The target is chloroplastic carbonic anhydrase from spinach (Spinacia oleracea).

Target sequence: ELADGGTPSASYPVQRIKEGFIKFKKEKYEKNPALYGELSKGQAPKFMVFACSDSRVCPSHVLDFQPGEAFMVRNIANMVPVFDKDKYAGVGAAIEYAVLHLKVENIVVIGHSACGGIKGLMSFPDAGPTTTDFIEDWVKICLPAKHKVLAEHGNATFAEQCTHCEKEAVNVSLGNLLTYPFVRDGLVKKTLALQGGYYDFVNGSFELWGLEYGLSPSQSV

Starting binder sequence: MSKRKITKKEKEEDERELERLRRNLLEAYFKAPSSFTAEPAVQEAFNRLLDKDEEVLKKKEAQ

Modelled complex:
């Protein structure tokens, strides 16, 4: 319990959660009854977002998404694995639900600056015994990004290589989304689009790019 | 073509071709420069994959 006079109790984490919800309830929930009334009936997000679990990355804050707009998946280094019912069923289920049941119109994979998971990918050996139970194998989903960066930027500093890899790993994940048949079907029918993004919290910038079905590969200038 | 049923063998062959085209796209990503706005080979591989997938979808709808 919080003591009168403002001194936090020994249960600070619990009190912090309570205070956060009380503020949300007063400032958002009670002030937006139409929004929360509709949300109580269901959801119809137009976006699915993959973003890093990094505490400095909060996609709803960064992109000003309101409740109900985005179906969020957060994991280490914002990675999307290939379709694999056995190894990656949890990620597969999230994509299936978003695309087939919620009918999201966009999947956005958002990388970010100073990503610890990408730094790990760049640092760990490609093969051999691991020193972690999960992290090393997980980040190797984007091993092709590491190889491309080293081939193209072998003379860059390690920090510059990591920055390049943060962006290239987004492209690997976008390519991996194409191993999901229901994702390809949405793209063909033009009910779904794929976007890559990069949030640089060091400089306060956001980059966005995508692939569009039917666009000419070689456009005249 | 709209009058002919898709065999199990044809369906399996279509699925193998789609996987081949997906791998071609990933290879194009690997070979492309790091510029995201000027990747004609990647866009071409993407379009070829989706052209095939659209063809397969039209076969199913004609059944």
């Amino acid at each position: 319990e919080l003591a009168d006079g403002g001194t936090p109790s020994a249960s600070y984490p619990v009190q912090r959660i309570k205070e956060g919800f009380i503020k949300f309830k007063k400032e958002k929930y009670e002030k937006n009854p139409a929004l929360y009334g509709e949300l109580s009936k269901g959801q119809a997000p137009k976006f699915m977002v993959f973003a890093c679990s990094d505490s400095r990355v909060c996609p709803s804050h960064v992109l000003d998404f309101q409740p109900g707009e985005a179906f969020m998946v957060r994991n280490i280094a914002n990675m999307v694995p290939v379709f694999d019912k056995d190894k990656y069923a949890g990620v597969g289920a999230a994509i299936e639900y978003a695309v087939l049941h919620l009918k999201v119109e966009n999947i956005v994979v958002i990388g970010h600056s100073a990503c610890g998971g990408i730094k790990g990918l760049m640092s760990f050996p490609d093969a051999g015994p691991t020193t972690t139970d999960f992290i090393e194998d997980w980040v190797k989903i984007c091993l092709p990004a590491k190889h491309k960066v080293l081939a193209e930027h072998g003379n860059a500093t390690f920090a510059e290589q990591c920055t390049h890899c943060e962006k290239e790993a987004v492209n690997v994940s976008l390519g991996n989304l194409l191993t999901y048949p229901f994702v390809r079907d949405g793209l063909v029918k033009k009910t779904l689009a794929l976007q890559g993004g990069y949030y640089d919290f060091v400089n306060g910038s956001f980059e966005l790019w995508g692939l569009e079905y039917g666009l000419s590969p070689s456009q005249s200038v | 073509m709209s009058k002919r049923k898709i065999t199990k063998k044809e369906k399996e062959e279509d699925e193998r071709e789609l996987e081949r085209l997906r791998r071609n796209l990933l290879e194009a990503y690997f070979k492309a420069p790091s510029s995201f706005t000027a990747e004609p080979a990647v866009q071409e591989a993407f379009n070829r994959l989706l052209d095939k997938d659209e063809e397969v979808l039209k076969k199913k709808e004609a059944q």

All structures and effects on binding were predicted computationally, not measured.

## Round 1: F46Y

F46Y added a hydroxyl to an aromatic ring in the binder's second helix. The starting design had no reliable placement on the target, so the partners of F46 were unknown. The variant probably ranked lower, and the start remained the running best. Its placement was also uncertain, leaving no contacts to explain the result.

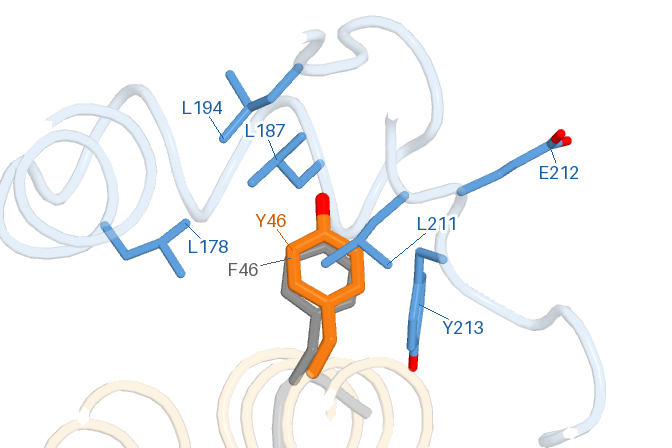
F46Y, with the old side chain in gray, the new one in orange, and target residues including L178, L187, L211 and Y213 in blue. Only one of the repeated predictions is pictured each time, with dashes for its possible hydrogen bonds; some don't hold up in repeat predictions, and the text doesn't count them.

## Round 2: E54Y

E54Y put an aromatic ring in place of a helix 2 glutamate whose contacts were undefined. This design ranked lower than the start and was dropped. It too lacked a dependable pose, so the cause was unclear.

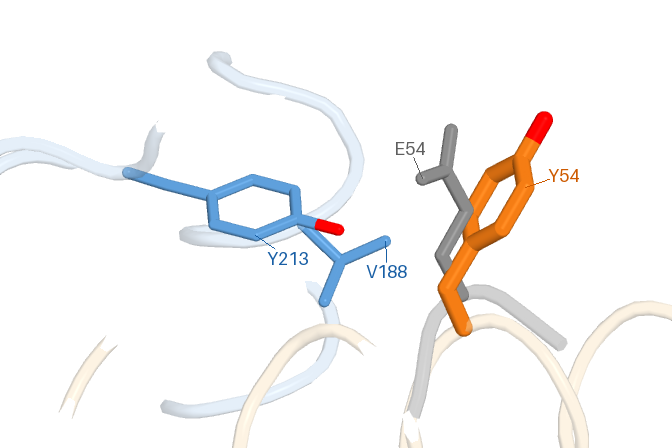
E54Y beside target V188 and Y213.

## Round 3: F30D/L50F

F30D/L50F introduced an acid in helix 1 and a larger hydrophobic side chain in helix 2, at positions with no assignable contacts. Predicted binding was weaker, and the start was retained. Without a settled pose, neither change could be interpreted.

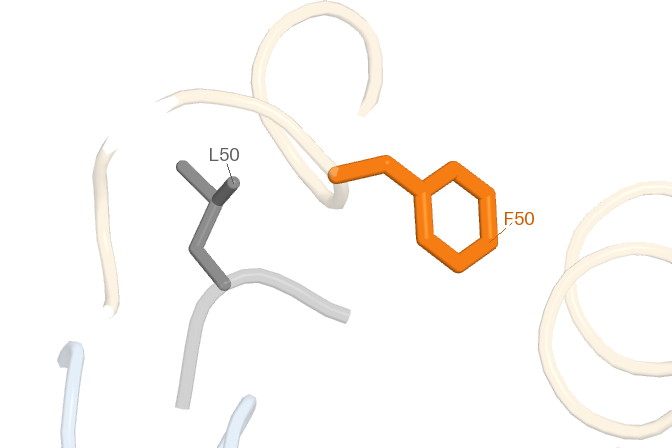
L50F, with the old binder overlaid on the new pose and no target residue near enough to draw.

## Round 4: R22F/P40E

R22F/P40E replaced an arginine in helix 1 and a proline in helix 2, again with unknown partners. The pair ranked below the start and was not kept. The modelled complex remained too uncertain to suggest why.

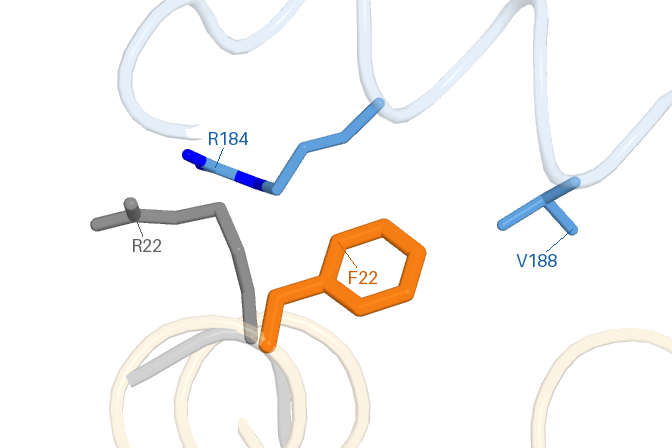
R22F near target R184 and V188, with the old binder overlaid on the new pose.

## Round 5: L26M

L26M exchanged a branched helix 1 side chain, its contacts unresolved, for a longer, more flexible one. The variant was predicted to bind far more tightly and became the running best. The binder now had a well-defined pose, with M26 resting against target G175. A glycine leaves a shallow hollow on a helix surface, which methionine may fit more easily than leucine.

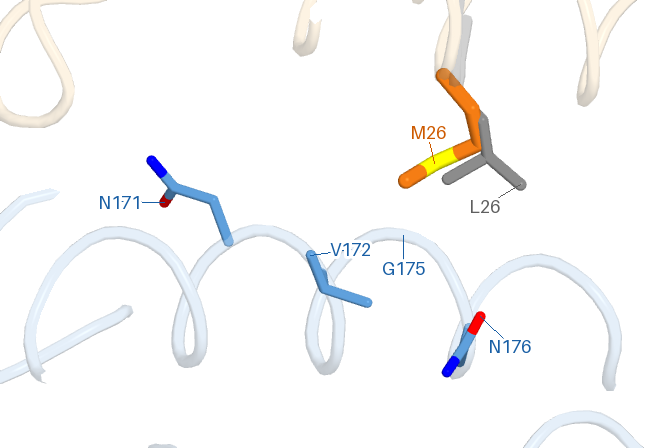
L26M with target N171, V172, G175 and N176.

## Round 6: N47Q

N47Q lengthened a helix 2 amide that had hydrogen-bonded to the backbone of target G214 and L215. It ranked far lower than the L26M design and was discarded. The binder could no longer be placed reliably. Since the amide itself was preserved, the extra methylene probably moved it out of register with the target loop.

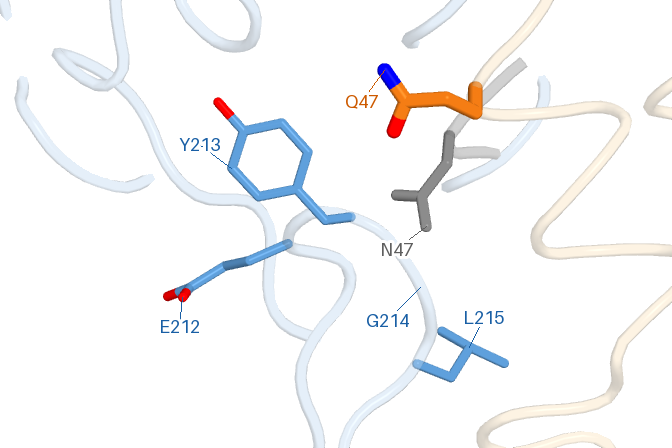
N47Q alongside target residues E212 to L215.

## Round 7: Q43L/E54I

Q43L/E54I made two polar helix 2 positions hydrophobic. Q43 had hydrogen-bonded to the backbone of target E212 and lain against L215 and P217, while binder E54 had touched target V188 and hydrogen-bonded to Y213. Predicted binding weakened greatly, and the L26M design stayed the running best. The defined pose was lost, perhaps because neither new side chain can form hydrogen bonds, though the two effects were not separated.

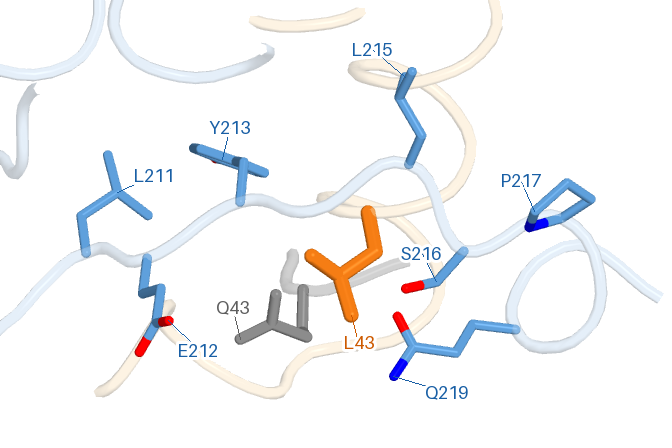
Q43L with nearby target residues, including E212, L215 and P217.

## Round 8: S35N/A38G

S35N/A38G altered the loop between the binder's helices, where S35 had only grazed target E168 and N171, and A38 target L211. The pair ranked far higher and was carried forward with L26M.

N35 hydrogen-bonded to target E207 and packed against both it and W209, whereas G38 just brushed target S218. Elsewhere, binder R22 gained a hydrogen bond to the target G175 backbone, the binder S34 backbone gained one to target N171, and binder F36 met target L174. Asparagine's reach and glycine's flexibility may have seated the loop against the target strand, but neither change was tested alone.

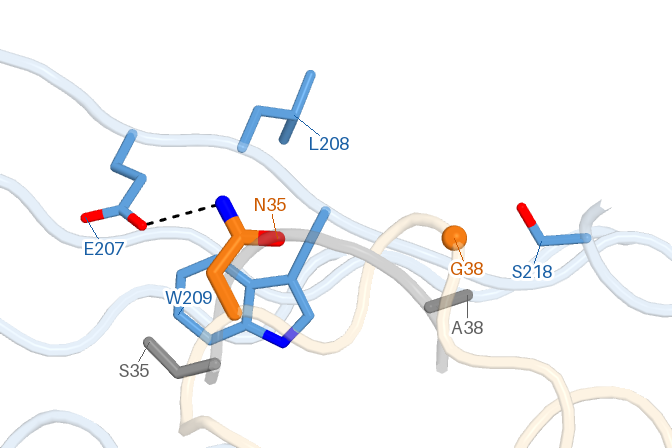
S35N/A38G with target E207, L208, W209 and S218, the old binder overlaid on the new pose.

## Round 9: P40T/D51F

In helix 2, P40T/D51F replaced a proline that had rested on target P217 and S218 and an aspartate that had hydrogen-bonded to target Y213. The variant was predicted to bind far more weakly and was set aside. No trustworthy pose remained. Loss of the proline's rigidity and packing, of the aspartate's hydrogen bond, or of both could account for this.

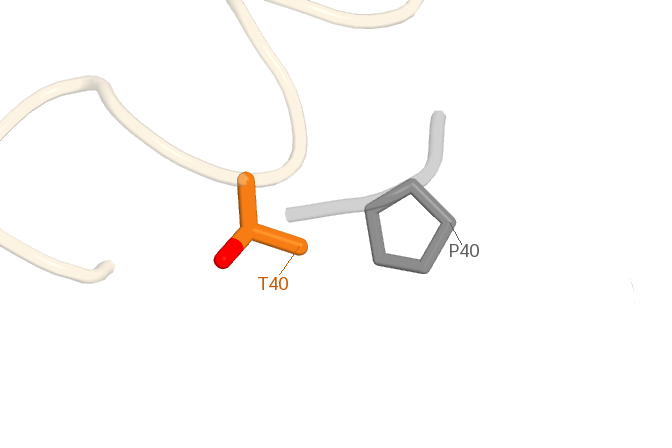
P40T, with the old binder superimposed on the new pose and no target residue within drawing range.

## Round 10: L50E/D51M

L50E/D51M changed L50, which had nestled among target R184, L187, V188 and Y213, along with its neighbor D51, hydrogen-bonded to target Y213. The design ranked far below the running best and was dropped. Its position on the target became uncertain. A charge on a largely hydrophobic patch is likely costly, although this round and the previous one also shared the loss of D51.

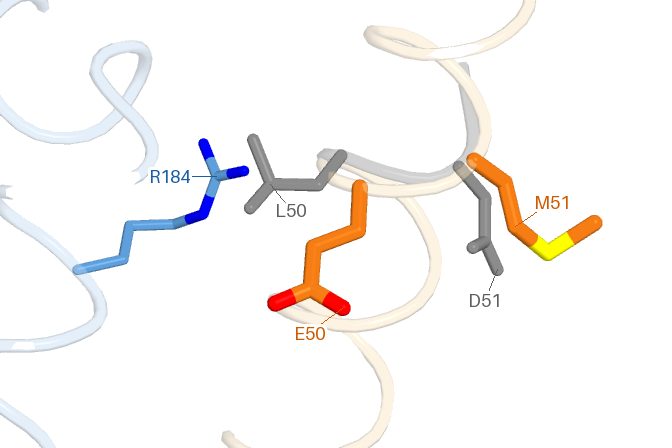
L50E/D51M near target R184, with the old binder overlaid on the new pose.

## Round 11: R22H/E54A

R22H/E54A shortened a side chain in each helix. R22 had hydrogen-bonded to the target G175 backbone and contacted L178 and T179, and binder E54 had engaged target V188 and Y213. Predicted binding tightened, and both changes joined the running best.

H22 preserved the arginine's contacts and also packed against target G175. A54 still touched target V188 but gave up the bond to Y213, which was evidently dispensable here. In the binder loop, T37 gained a hydrogen bond to the target G210 backbone, and S34 lost one to target E168. A snugger fit of the histidine ring is plausible, but either change could have driven the gain.

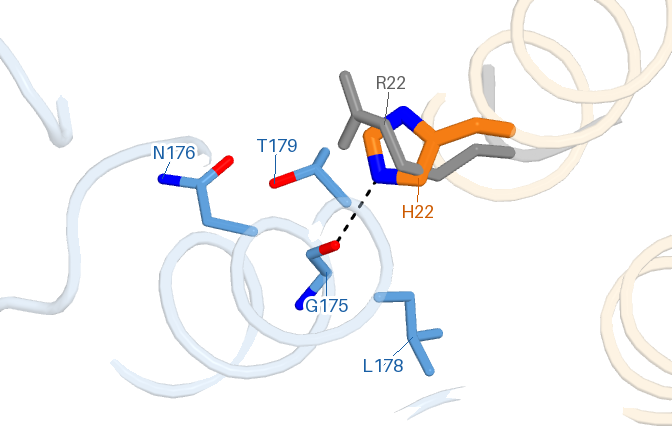
R22H with target G175, N176, L178 and T179.

## Round 12: P33E/V42W

P33E/V42W replaced a loop proline in faint contact with target K148, E168 and N171, and a helix 2 valine lying against target L211. This pair ranked lower and was not retained.

E33 only skimmed target K148 and E152, and W42 stayed on target L211. Binder L18 gained contact with target R184, and binder Y29 with target K148 and E168. However, binder S34, N35 and F36 lost interactions with target N171, W209 and L174, respectively. Removing the proline or adding the bulky indole may have unseated the loop.

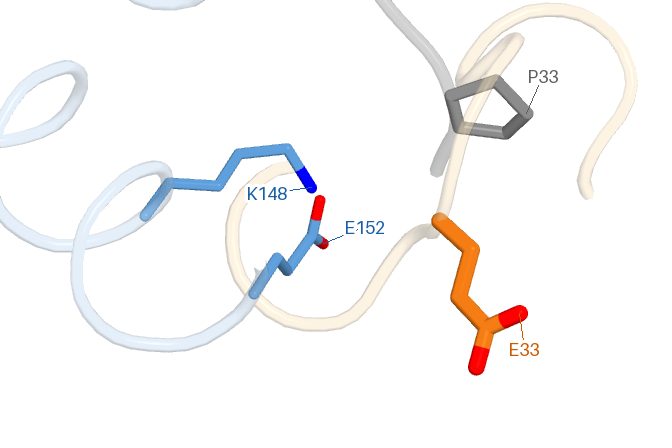
P33E beside target K148 and E152.

## Round 13: H22Y/F46M

H22Y/F46M changed two ring-bearing residues. H22 had contacted target G175, L178 and T179, and binder F46 had sat among target L178, L187, L211 and Y213. Much weaker binding was predicted, so the running best stood.

Y22 kept target L178 and T179 but lost both the hydrogen bond and the packing with G175. M46 no longer reached target L187 or Y213. Binder Y29 gained contacts with target K148 and E168, while the binder loop lost packing against target L174 and W209. A poorer fit at G175 and an underfilled hydrophobic pocket may both have contributed.

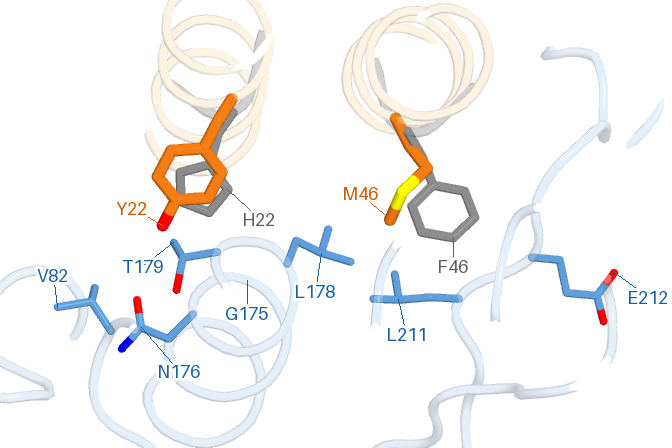
H22Y/F46M with target residues including G175, L178, T179 and L211.

## Round 14: F46W

F46W enlarged the ring that lay among target L178, L187, L211 and Y213. The ranking was essentially unchanged, and phenylalanine was kept. W46 held the same partners and also reached target L194, while binder L25 and E44 picked up target L178 and P217, respectively. The pocket appeared to have room for a larger ring, but the added contacts brought no clear predicted benefit.

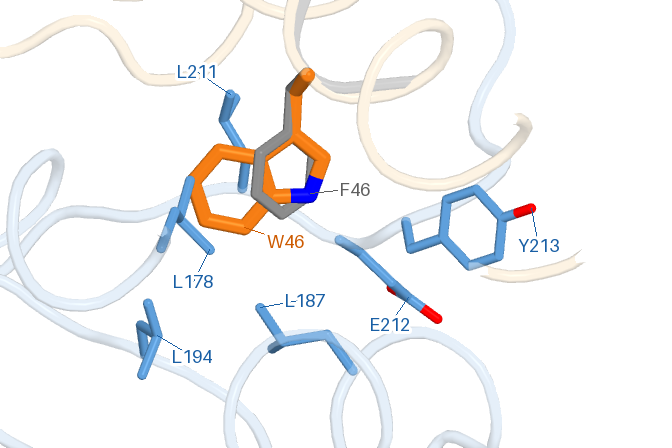
F46W among target L178, L187, L194, L211, E212 and Y213.

## The best design and what the predictions favor

The best design was that of round 11, which carried R22H/L26M/S35N/A38G/E54A and ranked far higher than the start, with a confidently predicted interface.

Final binder sequence: MSKRKITKKEKEEDERELERLHRNLMEAYFKAPSNFTGEPAVQEAFNRLLDKDAEVLKKKEAQ

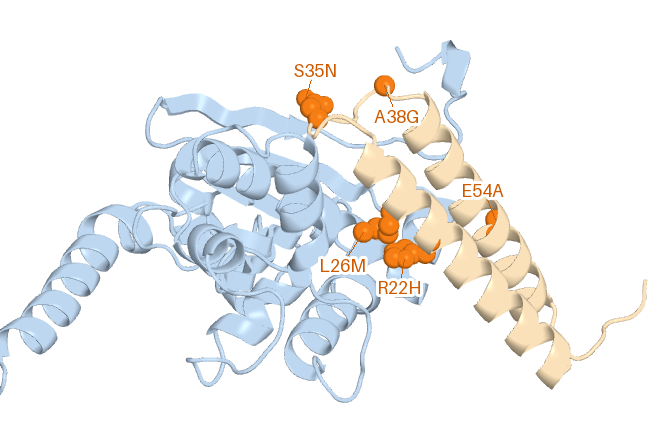
The final complex, with the target in pale blue, the binder in pale orange and side chains that differ from the start as orange spheres.

The predictions favor a hydrophobic center, with phenylalanine or tryptophan at binder position 46 and leucine at 50 covering target L178, L187, V188, L211 and Y213. Against the target helix at G175, they favor methionine at 26, the only gain traced to a single change, and a hydrogen-bonding side chain of suitable shape at 22, such as histidine or arginine. The preferred binder loop has N35 and G38, with N35 and F36 lying against target W209.

Around this center, the favored design uses polar side chains: Q43 and N47 for the target backbone from E212 to L215, and D51 for target Y213. Alanine suffices at 54. Binder D53, K60 and E61 form modelled salt bridges with target R184, D185 and K189, respectively, but were never varied.

The predictions argue against lengthening N47. Less directly, because the evidence came from paired changes, they also disfavor hydrophobic replacements at 43 or 51, a charge at 50, tyrosine at 22 with methionine at 46, and changes that loosen the binder loop's hold on target L174 and W209.